The target is carbon monoxide dehydrogenase from a Chloroflexota bacterium; the sequence may cover only one of its domains.

Target sequence: MQLVHQFEVAAPLERTWAFFQDVPAVAECMPGFERIEMTEPNTYTGAIRLKVGPLGFRLTGNLVRQAIDMAEHTATLGVTAEDRALASAVSATLRLALTSDDGDTRVTLHTEANVLGKLGQFGQGAIKLAADSVMKQFAGRVRERLASQESVAATEPADRTNRTDRS

Starting binder, 84 residues: SLADRFEEDSLELFFEIFLELEDEADLDQFLRAYFGLFFGEITEEDLAFARRERERFRASGGRAEDLDEGRDFLRAFERFPRSQ

Predicted complex (target, then binder):
Amino acid sequence: MQLVHQFEVAAPLERTWAFFQDVPAVAECMPGFERIEMTEPNTYTGAIRLKVGPLGFRLTGNLVRQAIDMAEHTATLGVTAEDRALASAVSATLRLALTSDDGDTRVTLHTEANVLGKLGQFGQGAIKLAADSVMKQFAGRVRERLASQESVAATEPADRTNRTDRS
Amino acid sequence: SLADRFEEDSLELFFEIFLELEDEADLDQFLRAYFGLFFGEITEEDLAFARRERERFRASGGRAEDLDEGRDFLRAFERFPRSQ
Repeated sequence: MQLVHQFEVAAPLERTWAFFQDVPAVAECMPGFERIEMTEPNTYTGAIRLKVGPLGFRLTGNLVRQAIDMAEHTATLGVTAEDRALASAVSATLRLALTSDDGDTRVTLHTEANVLGKLGQFGQGAIKLAADSVMKQFAGRVRERLASQESVAATEPADRTNRTDRS
Repeated sequence: SLADRFEEDSLELFFEIFLELEDEADLDQFLRAYFGLFFGEITEEDLAFARRERERFRASGGRAEDLDEGRDFLRAFERFPRSQ
């Protein structure tokens, strides 16, 4: 199945791109994030938990950065994951593209996914709605993370918070 | 009960799917697969009941983010003819 998601981030293109190169930091923005670990250059293993009411899918698997274009700000990622207890599997190709939008950044993600087993039995309509919800939460967390980084950078000069107290 | 098993934070995704599926065949497919994991085979009567309760919830102005009303709706599913 094919999915397209797009959102804007209030940060410059190069700063947003640098954030997306930090795979662990980006992964922590996924709802249900549990762990991620680099096993080889550009290859990660990890887990997320997707909850649909009392039903929890724990998807464990791999993420591979297959292509990165630093000049065009595009990346291609391959993802495979499974939940053995619920006999479910996901394979996906994620195509990330960042563009400048009047000082902000527009993030576009094209996902080509194949969902098998019990999760796949929910149907493409249900899977699309779940993906839309996950991406909405992800986008919100990315915006918060990039806003927090800007706030920390603005307040991290060694004396900023202590100047008035010491004077 | 099933309603008691729904954690507040997890209810939203279920209802985002359940209330937002536009096609009735897609809804039936989801309901069979989802509730089939808890109850085994889902009958046509179960589907008809779920569709009626969905319409009742929507007609009362219910939305996915209305978790208290959503939890009350789930208590209606306890009337499914299921015995342990």

The starting design is a small helical protein that meets the target mainly through its first two helices and the loop before them. Helix 1 runs S10, L13, F14, E16, I17 and E20 along the target, touching the strand residues L50 to V52 and the helix residues A126 to S133. Helix 2 brings Q29, F30, A33, Y34, L37 and F38 to the target's F122 and its neighbors. Loop residues R5 and F6 rest on the target's P54, and L21 sits against G125, A126 and L129.

Every structure and outcome here is a prediction model's reading of the interface, not a laboratory measurement. Each mutant is compared with the reference, the best design so far.

### Mutant 1: I17Y, F30M, L37Q

With I17Y on helix 1 and F30M and L37Q on helix 2, predicted affinity is much lower, so the starting design remains the reference. There, I17 touches the target's A126, F30 covers F122 and A126, and L37 meets L55, K118 and F122. The model finds no placement of the mutant it trusts, so the new contacts can't be read. Polar Q37 may suit the greasy surface of L55 and F122 poorly, but the three edits can't be separated.

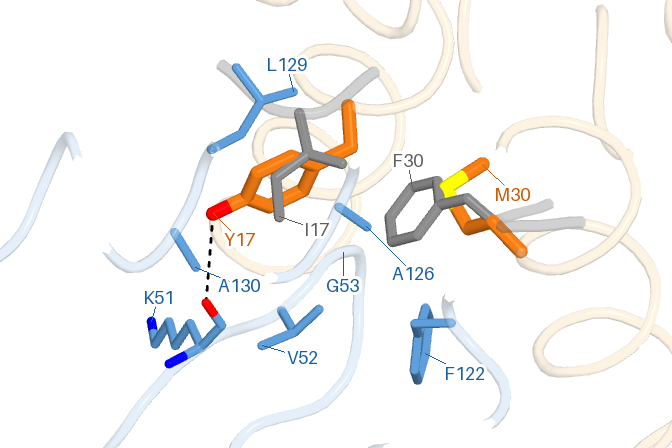
Close-up of I17Y and F30M, with the old side chains in gray, the new ones in orange, and target residues K51, V52, G53, F122, A126, L129 and A130 in blue. These views use one predicted model apiece and draw its polar contacts as dashes; only those that persist from model to model count as bonds in the text.

### Mutant 2: S10Y, E16M, I17M, Q29M

S10Y, E16M and I17M change helix 1, and Q29M changes helix 2. Predicted affinity is again much lower, and the reference stands. In it, S10 lies on the target's K51 and G53, E16 hydrogen-bonds to S133, I17 touches A126, and the Q29 side chain bonds to the backbone of Q121. No trustworthy pose emerges for the mutant. A likely contributor is that methionine can't replace the hydrogen bonds of E16 and Q29.

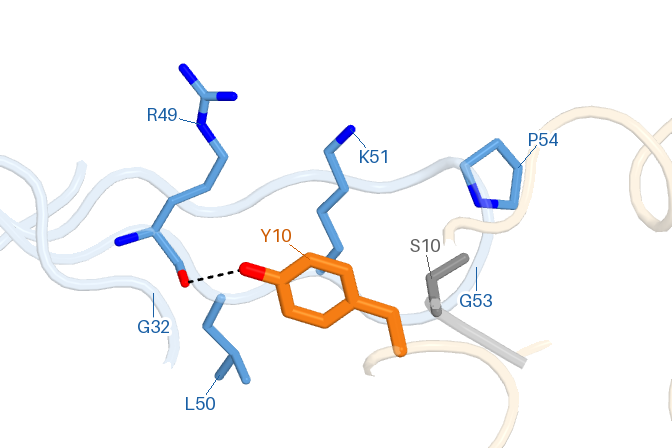
Close-up of S10Y, with target residues G32, R49, L50, K51, G53 and P54.

### Mutant 3: E7D, E20K, F38Q

This mutant combines E7D in the first loop, E20K late in helix 1 and F38Q in helix 2. Its predicted affinity is higher, and all three edits carry forward into a new reference. E7 has no steady contact, whereas D7 forms a salt bridge with the target's K51. K20 keeps E20's contact with L129, and Q38 only grazes P54 and L55, where F38 packed. E16 now also packs against S133. The new charge pairing at K51 may outweigh the lost aromatic contact.

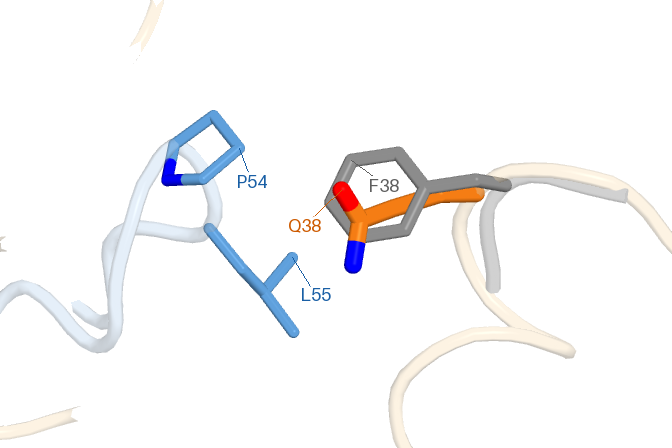
Close-up of F38Q, with target residues P54 and L55.

### Mutant 4: D7N, E16F, K20E

Here D7N, E16F and K20E are tried together, and predicted affinity is lower; the reference is kept. N7 merely brushes K51, F16 holds S133 and adds L129, and E20 stays on L129. Elsewhere, R5 loses P54 and L37 loses F122. Neutral asparagine can't keep the salt bridge to K51, which probably costs more than F16's extra contact returns.

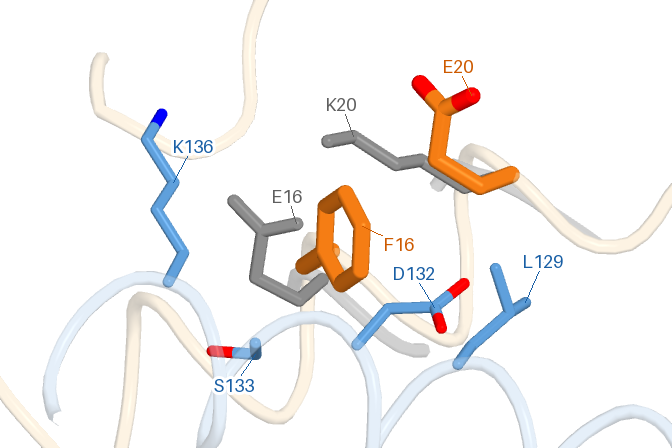
Close-up of E16F and K20E, with target residues L129, D132, S133 and K136.

### Mutant 5: G36S, L37V, F57L

G36S and L37V are neighbors on helix 2, while F57L is on helix 3. Predicted affinity is lower, so none of them is kept. L37 packs against the target's L55, K118 and F122, but V37 just skims K118. S36 brushes K118 where G36 touched nothing, and residue 57 has no steady contact in either form. The smaller valine probably leaves the nonpolar surface of L55 and F122 uncovered.

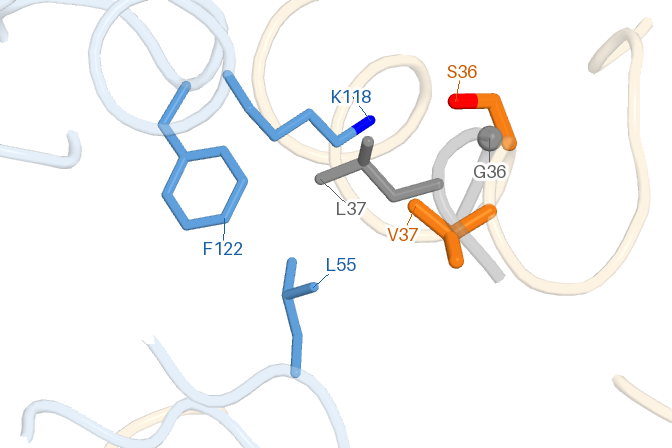
Close-up of L37V and G36S, with target residues L55, K118 and F122.

### Mutant 6: R5Y, L13F, D26E

R5Y in the loop, L13F on helix 1 and D26E on helix 2 together give a much lower predicted affinity. The reference doesn't change. Y5 loses R5's contact with P54, and E26 grazes G125 just as D26 did. F13 keeps V52 and A130 and adds S133 and V134, so contact alone would suggest a gain there. Perhaps the bulky ring fits this spot badly, though R5Y could share the blame.

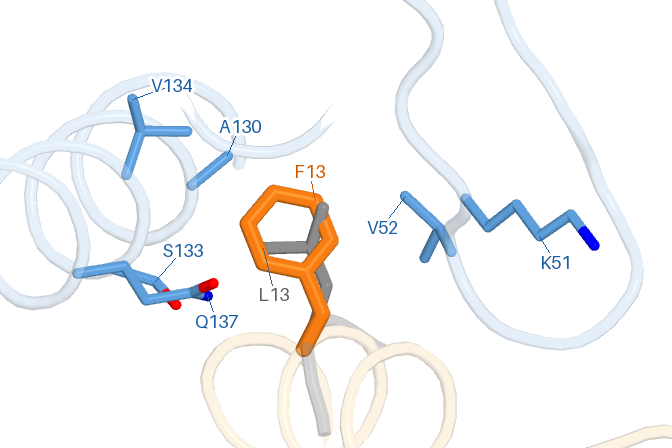
Close-up of L13F, with target residues K51, V52, A130, S133, V134 and Q137.

### Mutant 7: D7A, F30Y, A33S, Y34F

D7A sits in the loop; F30Y, A33S and Y34F are all on helix 2. Predicted affinity is much lower, and the reference holds. There, D7 pairs with K51, F30 packs on F122 and A126, A33 on Q121 and F122, and Y34 on V52, L55 and F122 while its side chain bonds to the backbone of V52. The mutant has no pose clear enough to compare. Uncharged alanine can't pair with K51, which may be part of the loss.

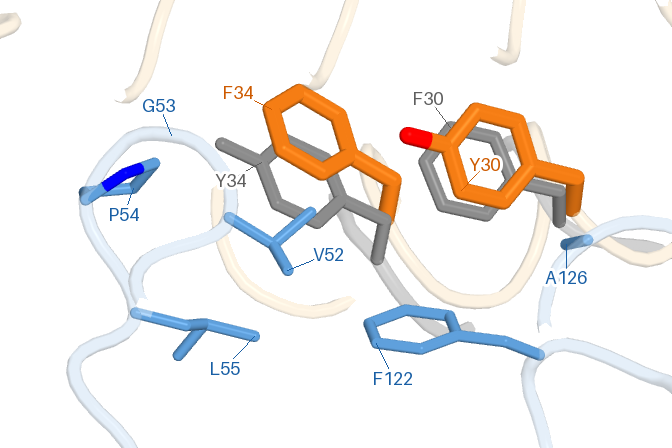
Close-up of Y34F and F30Y, with target residues V52, G53, P54, L55, F122 and A126.

### Mutant 8: Y34V, G36S, G70A, P81V

Y34V and G36S fall on helix 2, G70A and P81V on helix 4. This time predicted affinity is higher, and the four edits join the reference. V34 keeps F122 but gives up V52, L55 and the hydrogen bond. S36 lightly touches K118, and positions 70 and 81 never meet the target. I17 gains L129 and F30 gains V52, while L13 and F14 lose V52 and S10 loses its backbone bond to G53. These mixed changes don't explain the improvement.

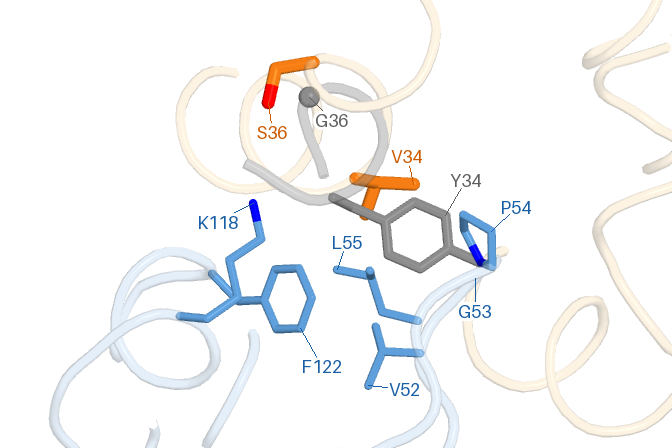
Close-up of Y34V and G36S, with target residues V52, G53, P54, L55, K118 and F122.

### Mutant 9: R5V, K20L, L21M

R5V, K20L and L21M leave predicted affinity essentially unchanged, and the reference stays as it is. V5 packs on P54, which R5 only grazed. L20 remains on L129, and M21 keeps L21's contacts with G125, A126 and L129. E16 gains a hydrogen bond to S133, while A33 loses Q121. Methionine is nonpolar like leucine, which probably explains why it covers the same surface.

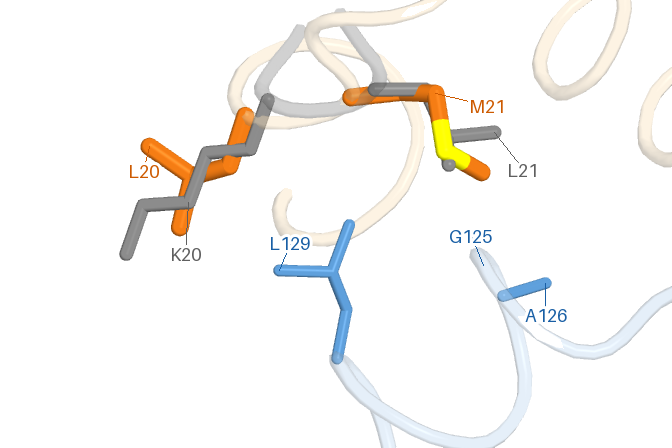
Close-up of L21M and K20L, with target residues G125, A126 and L129.

### Mutant 10: R5L, L13F, L21I, F30Y

R5L, L13F, L21I and F30Y come together, and predicted affinity is lower than the reference's, which is retained. L5 packs on P54, and F13 keeps A130 while adding L50 and S133. Against that, I21 loses G125, Y30 loses V52, and A33 loses Q121. E16 gains a hydrogen bond to S133. Tyrosine's added hydroxyl may be unwelcome beside the nonpolar V52, F122 and A126.

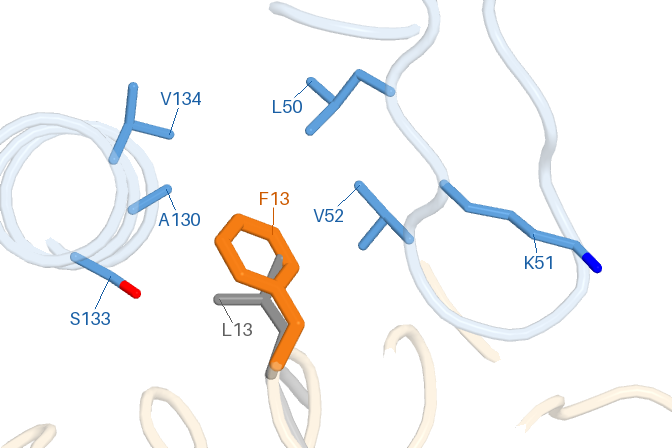
Close-up of L13F, with target residues L50, K51, V52, A130, S133 and V134.

### Mutant 11: E16D, K20I, S36N

E16D and K20I alter helix 1, and S36N alters helix 2. Predicted affinity is much lower; the edits are dropped. D16 loses the light touch on S133, N36 loses the one on K118, and I20 still packs on L129. Q38 even gains P54. Aspartate's shorter side chain may not reach S133, but such small contact changes don't account for so large a drop.

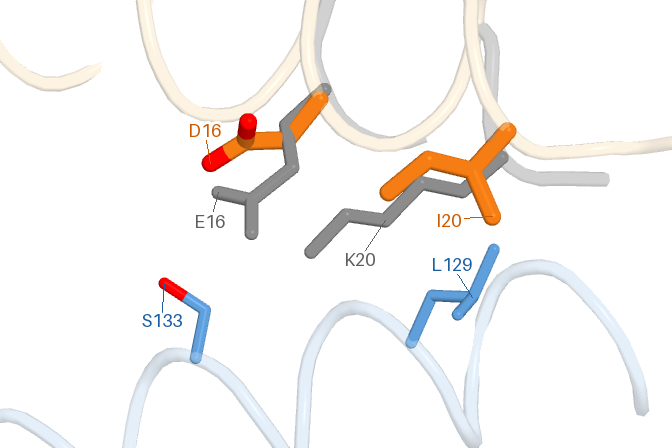
Close-up of K20I and E16D, with target residues L129 and S133.

### Mutant 12: S10Q, L21F, V34F

With S10Q, L21F and V34F in place, predicted affinity is much lower, and the reference is unchanged. It has S10 on K51 and G53, with a hydrogen bond to the backbone of G53, L21 on G125, A126 and L129, and V34 on F122. The model can't place the mutant with confidence. All three new side chains are larger, so crowding is a reasonable suspicion.

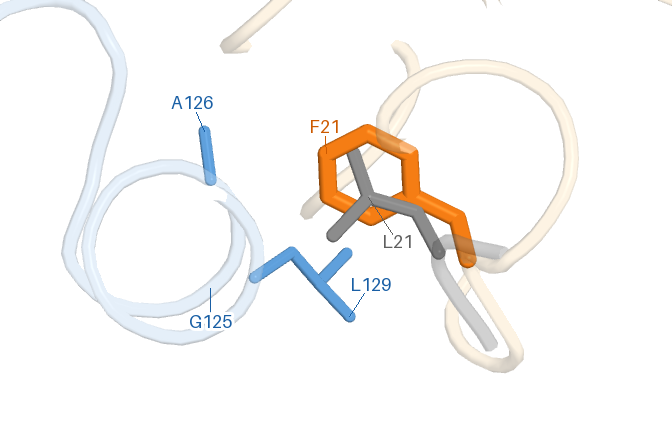
Close-up of L21F, with target residues G125, A126 and L129.

### Mutant 13: F14Q, I17V, K20Q, V34A

F14Q, I17V and K20Q lie on helix 1 and V34A on helix 2. Predicted affinity is much lower, so the reference remains. Q14 gains hydrogen bonds to the backbones of K51 and G53, and also packs on V52 and G53. V17 keeps A126, L129 and A130, and Q20 keeps L129. A34, however, only grazes F122, and F30 loses V52. Alanine is probably too small to cover F122 as valine does.

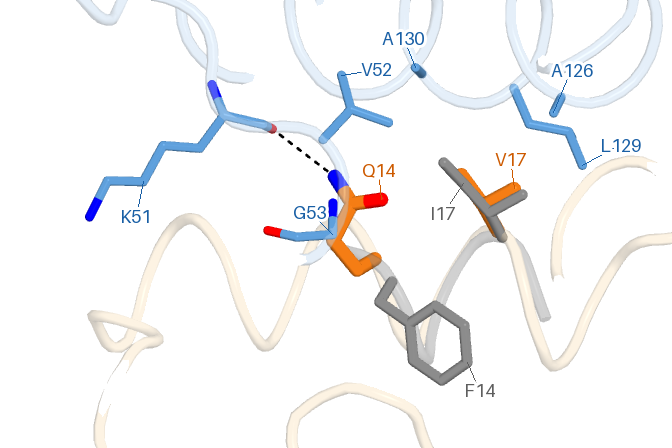
Close-up of I17V and F14Q, with target residues K51, V52, G53, A126, L129 and A130.

### Mutant 14: D7S, L13V, E41P, E53W

D7S, L13V, E41P and E53W lead to a much lower predicted affinity, and the reference is kept. S7 just brushes K51 in place of the salt bridge, and V13 trades its packing on A130 for faint touches on K51 and S133. Positions 41, in a loop, and 53, on helix 3, are clear of the target before and after. Valine's smaller size may explain the lost contact with A130, but not necessarily the whole drop.

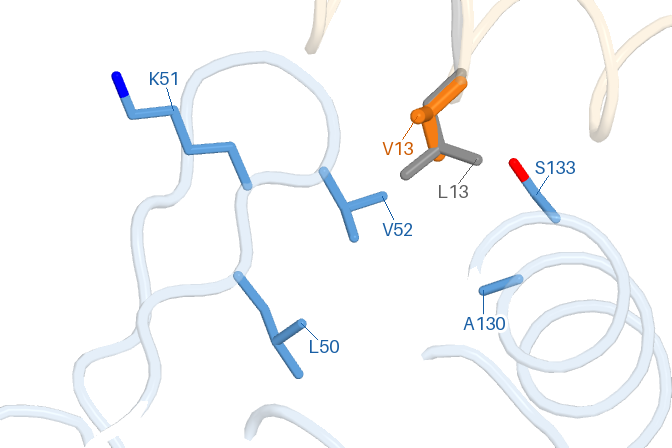
Close-up of L13V, with target residues L50, K51, V52, A130 and S133.

### Mutant 15: F6I, L13I, I17V

F6I in the loop and L13I and I17V on helix 1 raise predicted affinity, and all three carry forward. I6 keeps G53 and P54, and V17 keeps A126, L129 and A130. I13 holds A130 and adds S133 and V134. Nearby, L2 gains P54, and D9 packs on Q137 and bonds to it through its own backbone. Isoleucine may gain nonpolar contact at position 13 without the bulk of an aromatic ring.

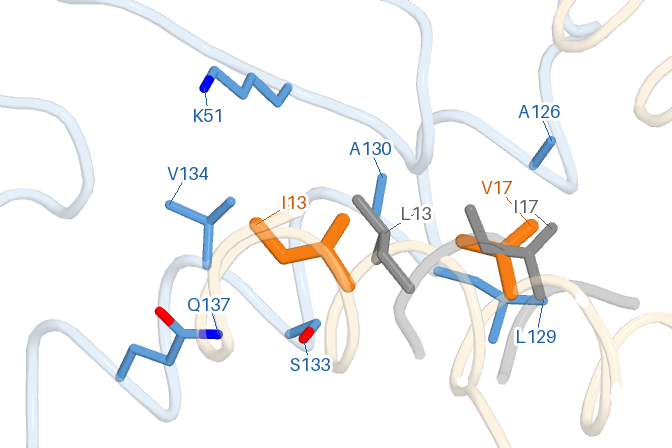
Close-up of L13I and I17V, with target residues K51, A126, L129, A130, S133, V134 and Q137.

### Mutant 16: I6Y, E12Q, F14Y

I6Y, E12Q and F14Y give a lower predicted affinity, so the reference stands. Y6 bonds to the backbone of G53 but loses P54. Q12 exchanges a salt bridge with K136 for faint touches on S133 and Q137, and Y14 loses V52 and G53. Neutral glutamine can't pair with K136's charge, a likely part of the cost.

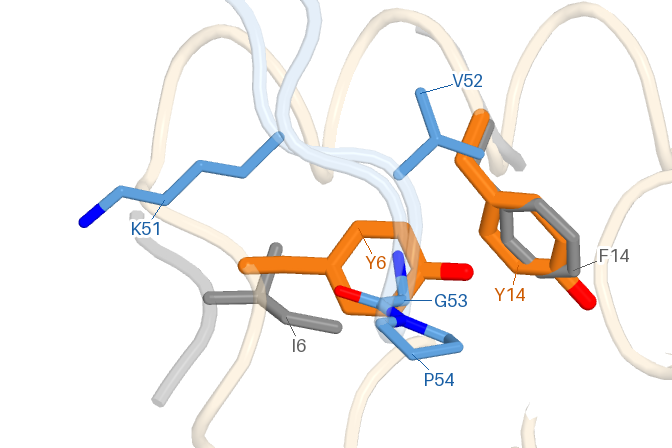
Close-up of I6Y and F14Y, with target residues K51, V52, G53 and P54.

### The final design

The best design is mutant 15, whose predicted affinity is far higher than the starting design's. It carries F6I, E7D, L13I, I17V, E20K, Y34V, G36S, F38Q, G70A and P81V.

Final binder: SLADRIDEDSLEIFFEVFLKLEDEADLDQFLRAVFSLQFGEITEEDLAFARRERERFRASGGRAEDLDEARDFLRAFERFVRSQ

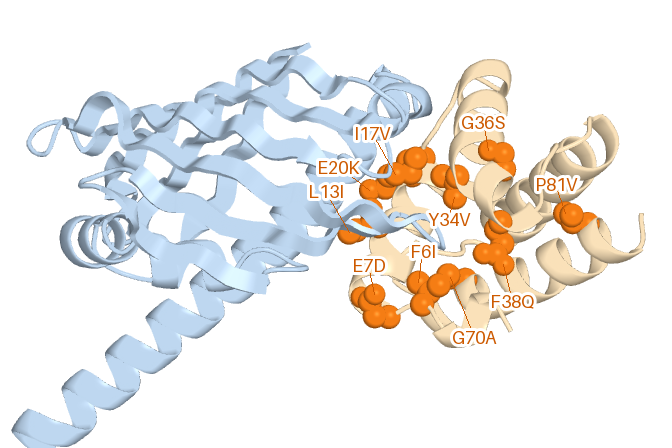
The whole final complex, with the target in pale blue, the binder in pale orange, and the side chains that differ from the start as orange spheres.

### What this target wants

The predictions favor a nonpolar stripe on helix 1 and the loop after it, facing the target's A126, L129, A130 and V134. Isoleucine at 13 and valine at 17 serve in the best design, while phenylalanine at 13 appears only in weaker mutants. Position 21 tolerates leucine or methionine; isoleucine and phenylalanine there accompany losses. On helix 2, F30 and a mid-sized V34 cover F122, and every replacement tried for either in the later reference comes with a drop.

Around this stripe, the target offers positive charge and hydrogen-bonding groups. In the final model, E12 and E65 pair with K136, D9 with R141, E16 bonds to S133, and the Q29 side chain reaches the backbone of Q121. Acidic residues suit the lysines and arginine. D7 is worth keeping, since all three neutral replacements accompany losses, although its salt bridge with K51 is absent from the final model.

What to avoid, with the caution that edits always came in groups, is extra bulk at S10, polar or shortened side chains at L37, and a hydroxyl on F14 or F30. Nor should contacts simply be counted: F14Q gains hydrogen bonds in a mutant that falls far behind, and Y34V loses one in a mutant that improves.